# Reviewing a helical minibinder against FlgN

A tyrosine, with its broad ring and polar hydroxyl, stood out among the helical residues at the site considered here. The target was the flagellar protein FlgN from Rhodospirillales, and the binder was a 66-residue miniprotein with two helices.

Target sequence: MEQAEQQTEMQKKISDYQEILLTFAELLQEENQALRDYNVVRVSEMYEQKAQIVSVYRNLVAYFIKNQHALASMDDEAKATLKQNSLKLDELLRENDLLLKTRMETSKSVIGSIVNVAKMTSKSNSTSYGAQGQFNQPDNQHSAIAVNRTL

Starting binder: SLEELFKKVKYYKKKLDNLEDELADELKSPNSSKEKIDYLQEQIKKTAKKADYYFLKYLQEVAAQN

This is the structural model for those sequences.
């Protein structure tokens, strides 16, 4: 019972992880292009999507830290795909870090304002978003800080 | 080695969790220091990069074993 349930969950997590690697890479390709173009507005527009993707990515990483054997049990084809996707993500993350360091200084006034509003960590952990009809902006800025932490 | 890489992943994940808790506490303080917040945010950014780096290297090494 519990073994069969854990095996099914493990296979879903592996599938979800392959998917999130591709999704995160696609986002980073778009963000890196926007950063190369000094398109501050487009970078700002991507903050919520990036925060959502990063949150899913980090939750899956936490699962595999707790379940170390899950990745090692993959068949050779799945491992080869995983390696290819992880190498691509690694490259995109390194480029993203460089671009943020060099382009963020040029765009600090806009992006810095967004980060400063996102200091309410407890609000990002709750379902109180429904009570935030007029206050949603501060809670969404906490997600922007989380995105920068991934970098 | 896989074992060494995974130990690095766990170390930086733990460090990151601790830094995030410290930042959350500072943000709730009515006498919060902007200098402390900026310091913690920079440390979190650096630590997250190390955690990501070692986890991706761990993945690459797992995949290399067939």
């Amino acid at each position: 019972m519990e073994q069969a349930e854990q095996q099914t969950e493990m296979q879903k997590k592996i599938s979800d992880y392959q998917e999130i690697l591709l999704t995160f890479a696609e986002l980073l390709q778009e963000e890196n292009q926007a950063l190369r173009d000094y398109n501050v507005v487009r970078v700002s527009e991507m903050y919520e999507q990036k925060a959502q993707i990063v949150s899913v990515y980090r939750n899956l990483v936490a699962y595999f830290i707790k379940n170390q054997h899950a990745l090692a049990s993959m068949d050779d084809e799945a491992k080869a795909t995983l390696k290819q996707n992880s190498l691509k993500l690694d490259e995109l993350l390194r480029e993203n870090d460089l671009l943020l360091k060099t382009r963020m200084e040029t765009s600090k006034s806009v992006i810095g304002s967004i980060v400063n509003v996102a200091k309410m960590t407890s609000k990002s952990n709750s379902t109180s978003y429904g009570a935030q009809g007029q206050f949603n902006q501060p809670d969404n800025q906490h997600s922007a800080i989380a995105v920068n932490r991934t970098l | 080695s896989l074992e060494e890489l995974f130990k690095k992943v766990k170390y930086y994940k733990k460090k990151l969790d601790n830094l995030e808790d410290e930042l959350a506490d500072e943000l709730k303080s009515p006498n919060s220091s902007k200098e402390k917040i900026d310091y913690l945010q920079e440390q979190i950014k650096k630590t997250a990069k190390k955690a990501d780096y070692y986890f991706l290297k761990y993945l690459q090494e797992v995949a290399a074993q067939n």

All structures and effects described here came from computation, and none was measured by experiment. Each round mutated the parent sequence, meaning the best binder so far, and was compared with it.

## Round 1: p.Val9Ala and p.Lys13Val

Both mutations shortened side chains on the binder's first helix. The starting design had no reliable pose from which to read their contacts. The variant ranked far better and became the parent sequence. Ala9 grazed FlgN's Ile65, while Val13 lightly touched its Val61 and Ile65. Less bulk and charge may have let the helix settle against this hydrophobic patch, though neither mutation was tested alone.

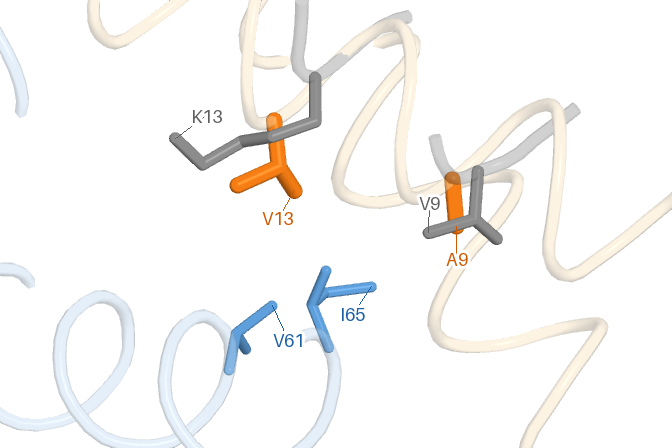
Binder mutations p.Val9Ala and p.Lys13Val near FlgN's Val61 and Ile65, with old side chains gray, new ones orange and target residues blue. Dashes in these pictures mark polar contacts in a single prediction; a bond that most other predictions lack is treated as absent in the text.

## Round 2: p.Leu56Asp and p.Asn66Asp

Leu56, on the binder's second helix, lay against FlgN's Ser86, Leu89 and Asp90, and the terminal Asn66 brushed its Asp76. With aspartate at both positions, predicted affinity was far lower, and the pair was dropped. No credible pose remained. Each new carboxylate could have repelled a target aspartate, and position 56 also gave up a hydrophobic side chain.

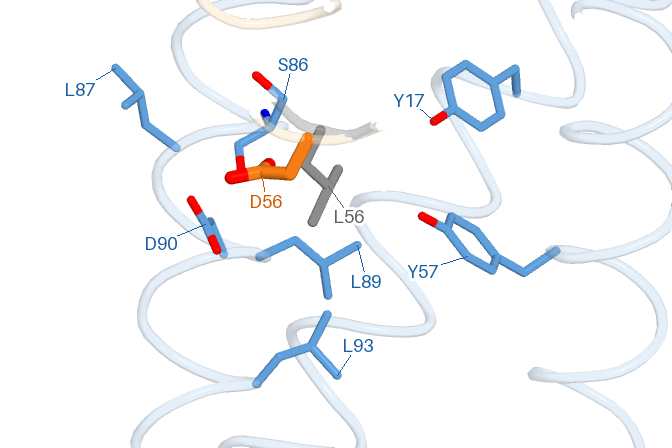
p.Leu56Asp overlaid on the parent pose, near FlgN's Ser86, Leu89 and Asp90.

## Round 3: p.Gln60Arg and p.Ala64Ser

On the second helix, Gln60 rested on FlgN's Leu87 and hydrogen-bonded to its Asp90, while Ala64 just reached its Lys83. The mutations were predicted to strengthen binding, and both were carried forward.

Arg60 kept the Leu87 contact and formed a salt bridge with Asp90, and Ser64 hydrogen-bonded to Lys83. As the pose shifted, binder Ile44 met target Asn148 and the backbone of binder Gln65 bonded to target Lys79. Binder Lys57 lost its own bridge to Asp90 but escaped the like charge of target Arg94, and binder Tyr58 lost a hydrogen bond to target Gln68. Better charge pairing plausibly contributed to the gain.

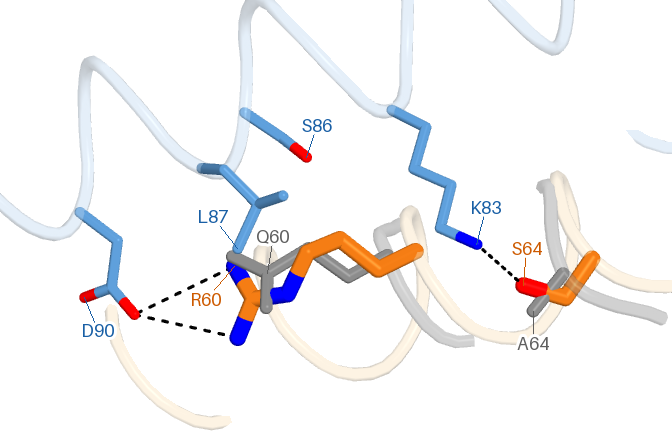
p.Gln60Arg and p.Ala64Ser beside FlgN's Lys83, Leu87 and Asp90.

## Round 4: p.Leu56His and p.Ala63Asn

Binder Leu56 sat against FlgN's Ser86, Leu89 and Asp90, and Ala63 against its Lys79 and Lys83. The modelled interface deteriorated sharply, so the parent sequence stayed. The variant could not be placed reliably. Polar groups may have fitted poorly where nonpolar side chains had packed, but either mutation could have been responsible.

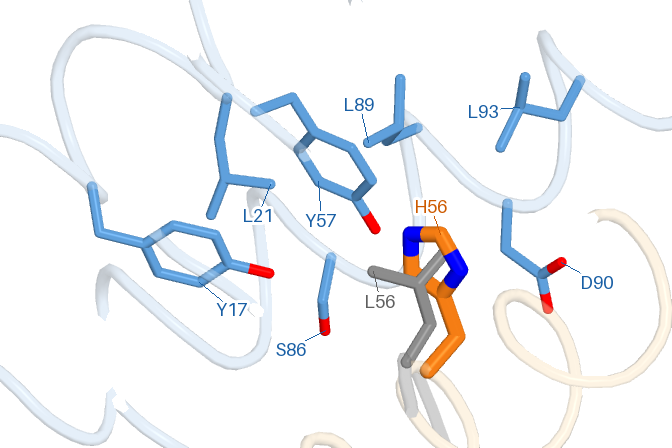
p.Leu56His superimposed on the parent pose, near FlgN's Ser86, Leu89 and Asp90.

## Round 5: p.Leu16Val and p.Leu59Phe

Leu16, on the first helix, leaned on FlgN's Arg58. Leu59, on the second, nestled among its Tyr17, Leu71, Leu82 and Ser86. The variant ranked far worse and was discarded. Val16 scarcely reached Arg58, Phe59 lost Ser86, and the shifted pose separated binder Ile44 from target Asn148. The ring may have been too large for its pocket, although the shorter residue at 16 could also have mattered.

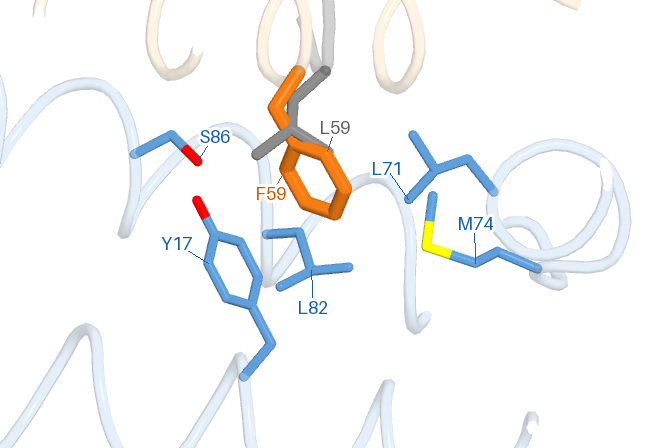
p.Leu59Phe among FlgN's Tyr17, Leu71, Leu82 and Ser86.

## Round 6: p.Ala9Val and p.Lys10Leu

Binder Ala9 grazed FlgN's Ile65, and Lys10 packed against it. Together the mutations were expected to reduce affinity greatly, and neither was kept. As with the starting design, which also carried Val9, no dependable pose emerged. That hinted at crowding by the branched valine, without clearing Leu10.

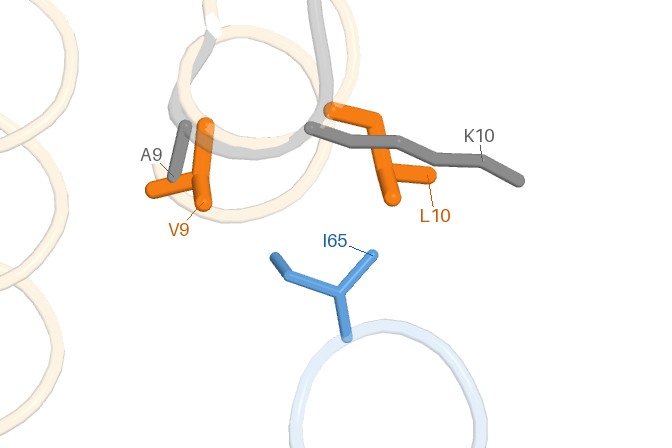
p.Ala9Val and p.Lys10Leu laid onto the parent pose beside FlgN's Ile65.

## Round 7: p.Leu59Val

This mutation shortened the binder leucine enclosed by FlgN's Tyr17, Leu71, Leu82 and Ser86. Predicted affinity was higher, and Val59 entered the parent sequence. The valine gave up Leu71 but held the other contacts. In the adjusted pose, binder Tyr58 hydrogen-bonded to the backbone of target Gln68, and binder Val62 packed on target Ala72. A smaller hydrophobic residue apparently let the neighbouring part of the helix sit closer.

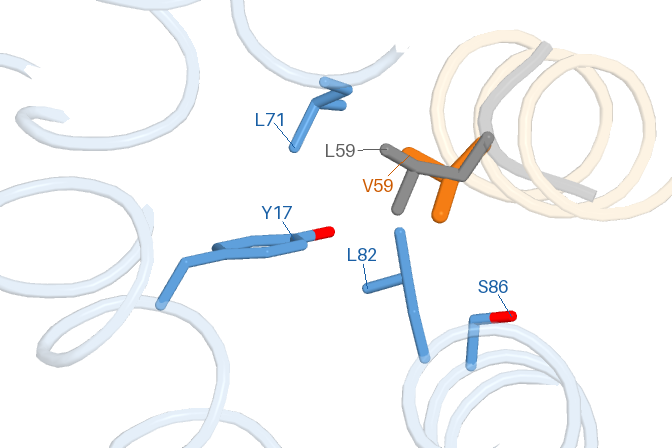
p.Leu59Val with FlgN's Tyr17, Leu71, Leu82 and Ser86.

## Round 8: p.Glu20Ser

Glu20, on the binder's first helix, formed a salt bridge with FlgN's Arg58. Serine left predicted affinity essentially unchanged and was not adopted. It made no lasting contact, but the pose moved and binder Asp52 paired with Arg58 instead, which may have compensated.

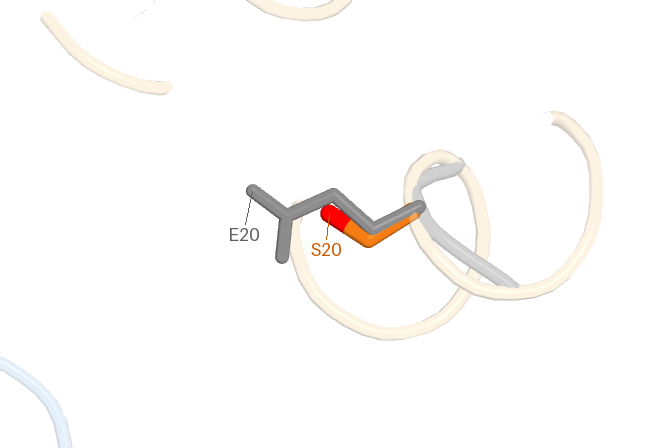
p.Glu20Ser with the old binder laid onto the new pose and no target residue close enough to draw.

## Round 9: p.Phe55His and p.Asn66Ser

Phe55, on the second helix, lay against FlgN's Tyr17, Val61, Phe64 and Ile65, while the terminal Asn66 skimmed its Asp76 and Lys79. The variant ranked about level with the parent sequence, which was retained. In a shifted pose, His55 kept Tyr17 and Val61 and added a hydrogen bond to Tyr17, perhaps offsetting the lost hydrophobic packing. Ser66 only brushed Asp76.

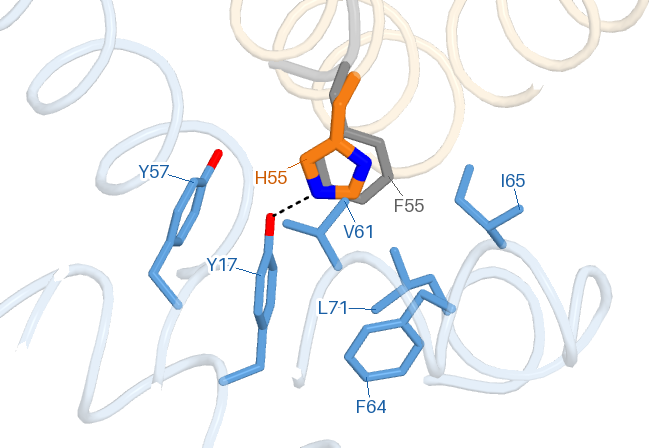
p.Phe55His facing FlgN's Tyr17, Val61, Phe64 and Ile65.

## Round 10: p.Phe55Tyr

This mutation added a hydroxyl to the binder ring that touched FlgN's Tyr17, Val61, Phe64 and Ile65. It was predicted to weaken binding and was set aside. The pose moved, and Tyr55 lost Phe64 without gaining a hydrogen bond. The site probably had little room for a longer ring with an unpaired polar tip.

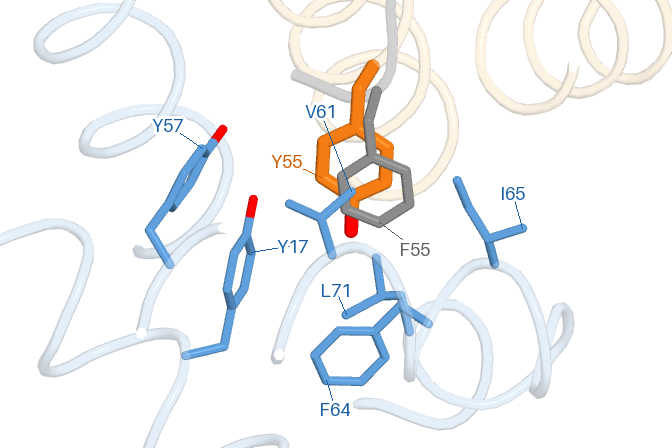
p.Phe55Tyr near FlgN's Tyr17, Val61, Phe64 and Ile65.

## Round 11: p.Phe6Trp and p.Lys28Arg

On the first helix, Phe6 covered FlgN's Ile65 and Gln68, whereas Lys28 had no stable partner. The modelled interface was about as good as before, and the parent sequence stood. Trp6 kept Gln68 and traded packing on Ile65 for a hydrogen bond to its backbone. With the pose shifted, Arg28 reached target Ser124 and binder Glu20 bonded to the backbone of target Asn116. These added contacts brought no net benefit.

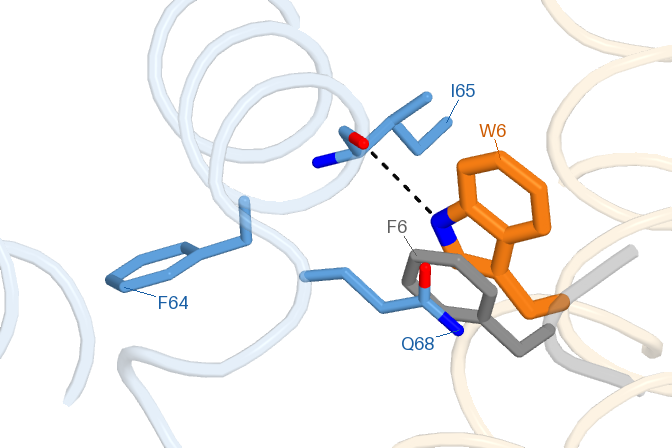
p.Phe6Trp beside FlgN's Phe64, Ile65 and Gln68.

## Round 12: p.Phe55Tyr and p.Ala63Asp

Binder Phe55 occupied the patch around FlgN's Tyr17 and Val61, and Ala63 fitted against its Lys79 and Lys83. Predicted affinity fell steeply, and the pair was rejected. No trustworthy pose survived. Because Tyr55 alone had been less damaging, Asp63 appeared to add harm despite the nearby positive charges, perhaps because the space suited only a small side chain.

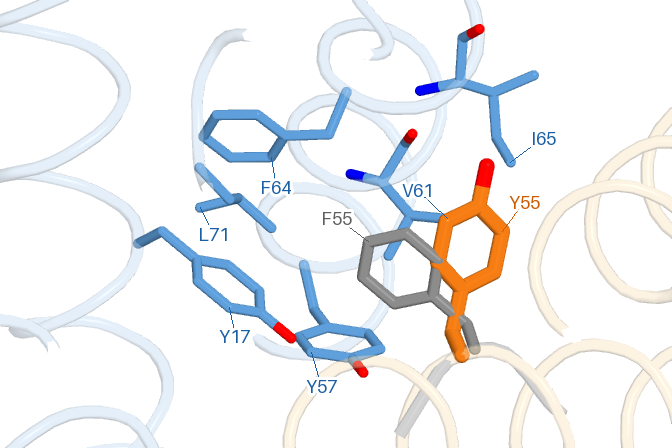
p.Phe55Tyr placed on the parent pose, near FlgN's Tyr17, Val61, Phe64 and Ile65.

## Round 13: p.Asp21Glu

Asp21, on the binder's first helix, had no persistent contact with FlgN. Lengthening it made no appreciable difference to the ranking, and it was left as it was. Glu21 also found no partner, consistent with a position outside the interface, although a shift brought binder Ala48 against target Arg149.

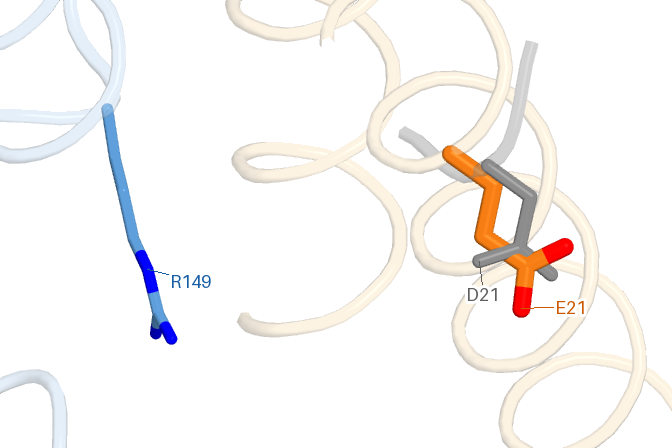
p.Asp21Glu with FlgN's Arg149.

## Round 14: p.Leu27Val and p.Ser64Ala

Leu27, on the first helix, made no regular target contact, while binder Ser64 hydrogen-bonded to FlgN's Lys83. Predicted binding held roughly steady, and the parent sequence remained. The pose shifted, with Val27 still unengaged and Ala64 only grazing Lys83. The hydrogen bond thus seemed dispensable, which suggested that Arg60 had mattered more in round 3.

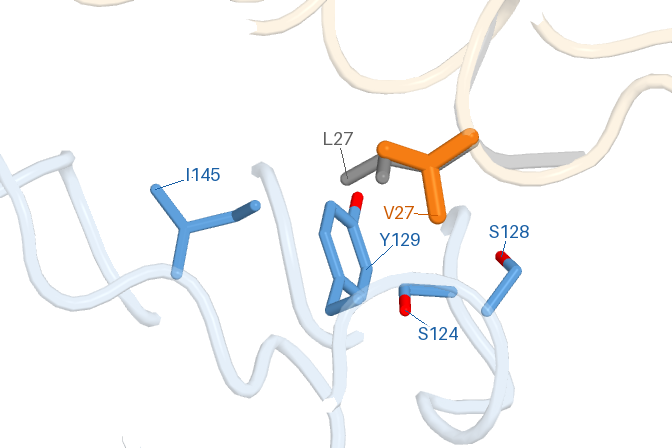
p.Leu27Val near FlgN's Ser124, Ser128, Tyr129 and Ile145, with the old binder laid onto the new pose.

## Round 15: p.Gln41Asp and p.Phe55Leu

Gln41, on the second helix, had no fixed partner, and binder Phe55 contacted FlgN's Tyr17, Val61, Phe64 and Ile65. The pair was expected to reduce affinity severely and went no further. The binder no longer had a convincing pose. Losing the flat ring was the likelier cause, though aspartate could also have destabilized the helix.

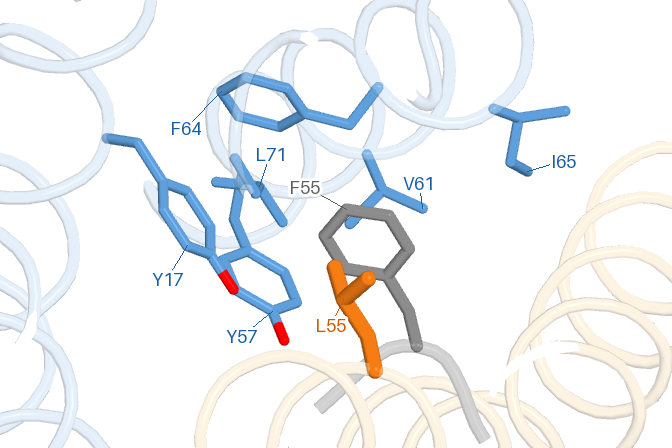
p.Phe55Leu with FlgN's Tyr17, Val61, Phe64 and Ile65.

## Round 16: p.Phe6Lys and p.Lys10Glu

Binder Phe6 and Lys10 both packed against FlgN's Ile65, and Phe6 also touched its Gln68. The variant ranked worse and was not retained. Lys6 packed on and hydrogen-bonded to Gln68 but left Ile65, which Glu10 still touched. In the altered pose, binder Arg60 gained target Lys83, while binder Tyr58 lost its bond to the Gln68 backbone. That loss and thinner hydrophobic cover on Ile65 may have explained the decline.

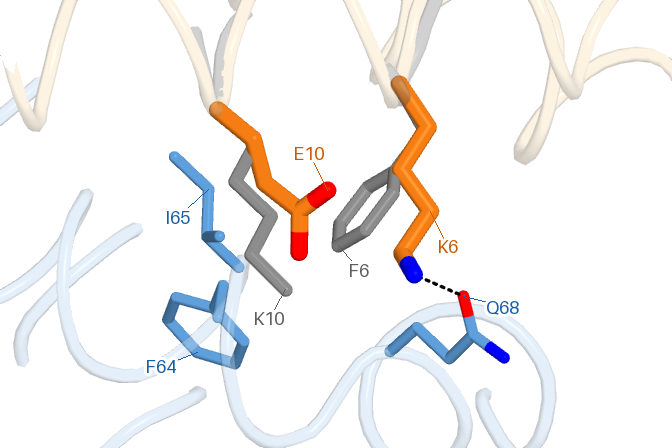
p.Phe6Lys and p.Lys10Glu near FlgN's Phe64, Ile65 and Gln68.

## Round 17: p.Leu16Trp

Binder Leu16 rested against FlgN's Arg58. With tryptophan there, the modelled interface deteriorated, so leucine stayed. Trp16 still packed on Arg58, and the contacts offered no clear explanation, though its bulk may have driven the accompanying shift in pose.

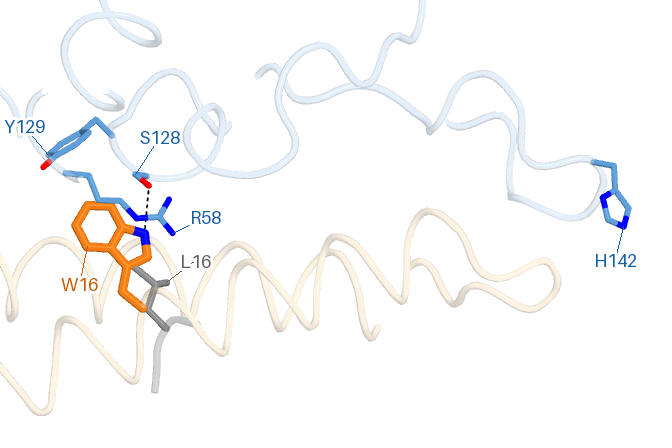
p.Leu16Trp with FlgN's Arg58, Ser128, Tyr129 and His142.

## Round 18: p.Val59Phe

Binder Val59 sat among FlgN's Tyr17, Leu82 and Ser86. Phenylalanine was predicted to weaken binding greatly and was rejected. It reached Leu71 but lost Ser86, and the displaced binder gave up both the Tyr58 bond to target Gln68 and the Val62 contact with target Ala72. This undid the gains of round 7 and supported the idea of a shallow pocket.

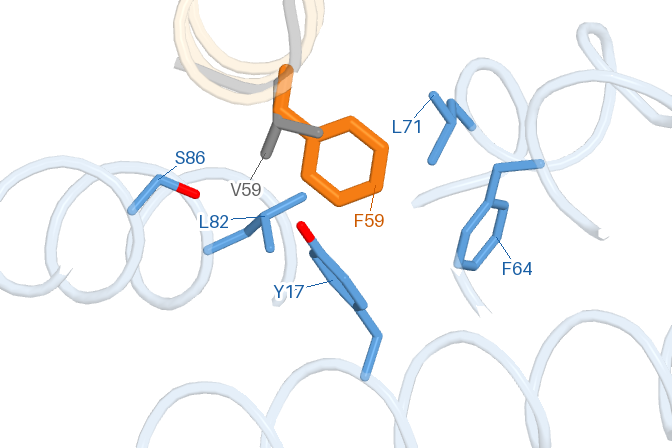
p.Val59Phe among FlgN's Tyr17, Leu71, Leu82 and Ser86.

## Round 19: p.Ala9Lys and p.Lys45Tyr

Binder Ala9 lightly touched FlgN's Ile65, and Lys45, on the second helix, had no steady partner. Predicted affinity was much lower, and neither mutation was kept. Lys9 still grazed Ile65, while Tyr45 hydrogen-bonded to target Asp97 and packed on it and Ile111. The shifted binder brought Leu27 to target His142 and Arg60 to target Lys83, but its Lys10 and Phe55 both left Ile65. Either mutation could have pulled the binder off that hydrophobic patch.

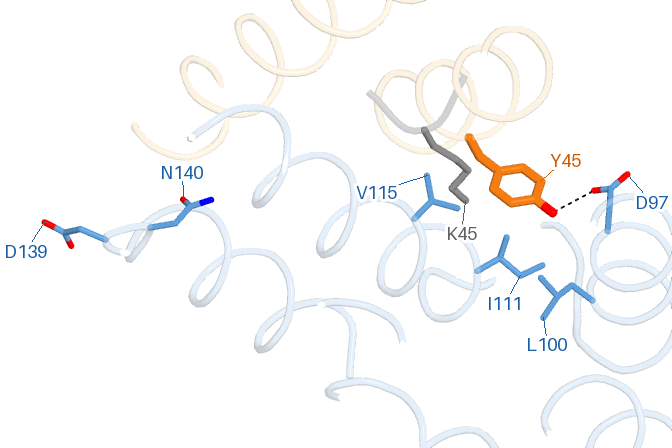
p.Lys45Tyr near FlgN's Asp97, Leu100 and Ile111.

## The resulting binder

The best design came from round 7 and carried p.Val9Ala, p.Lys13Val, p.Leu59Val, p.Gln60Arg and p.Ala64Ser. It ranked far better than the start and had a confidently predicted interface.

Final binder: SLEELFKKAKYYVKKLDNLEDELADELKSPNSSKEKIDYLQEQIKKTAKKADYYFLKYVREVASQN

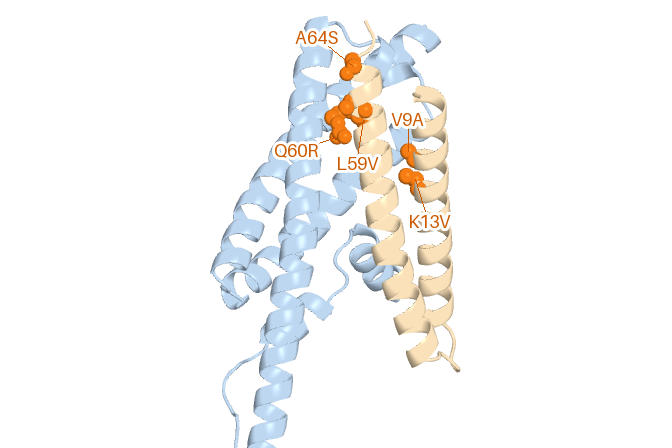
The whole final complex, with FlgN pale blue, the binder pale orange and side chains that differ from the start as orange spheres.

## What FlgN asked of a binder

The predictions favored a close hydrophobic fit around FlgN's Tyr17, supplied by the binder's second helix. Position 59 had the clearest preference, with valine ahead of leucine and phenylalanine far behind. Position 55 suited phenylalanine, appeared to tolerate histidine and fared worse with tyrosine. Leu56 and Ala63 looked worth preserving, although their polar replacements were tried only in pairs.

On the first helix, the models favored an aromatic residue at 6, leucine at 16, and small residues at 9 and 13 facing the target's Val61 and Ile65, again largely on paired evidence. Around this core, binder Arg60 paired with target Asp90, Lys49 with target Asp97 and Glu20 with target Arg58, while binder Tyr58 bonded to the target's Gln68 backbone. Glu20 and Ser64 seemed replaceable.

The predictions argued against extra bulk at binder positions 9, 16 and 59, polar groups at 56 and 63, and new peripheral contacts that came at the cost of packing on FlgN's Ile65.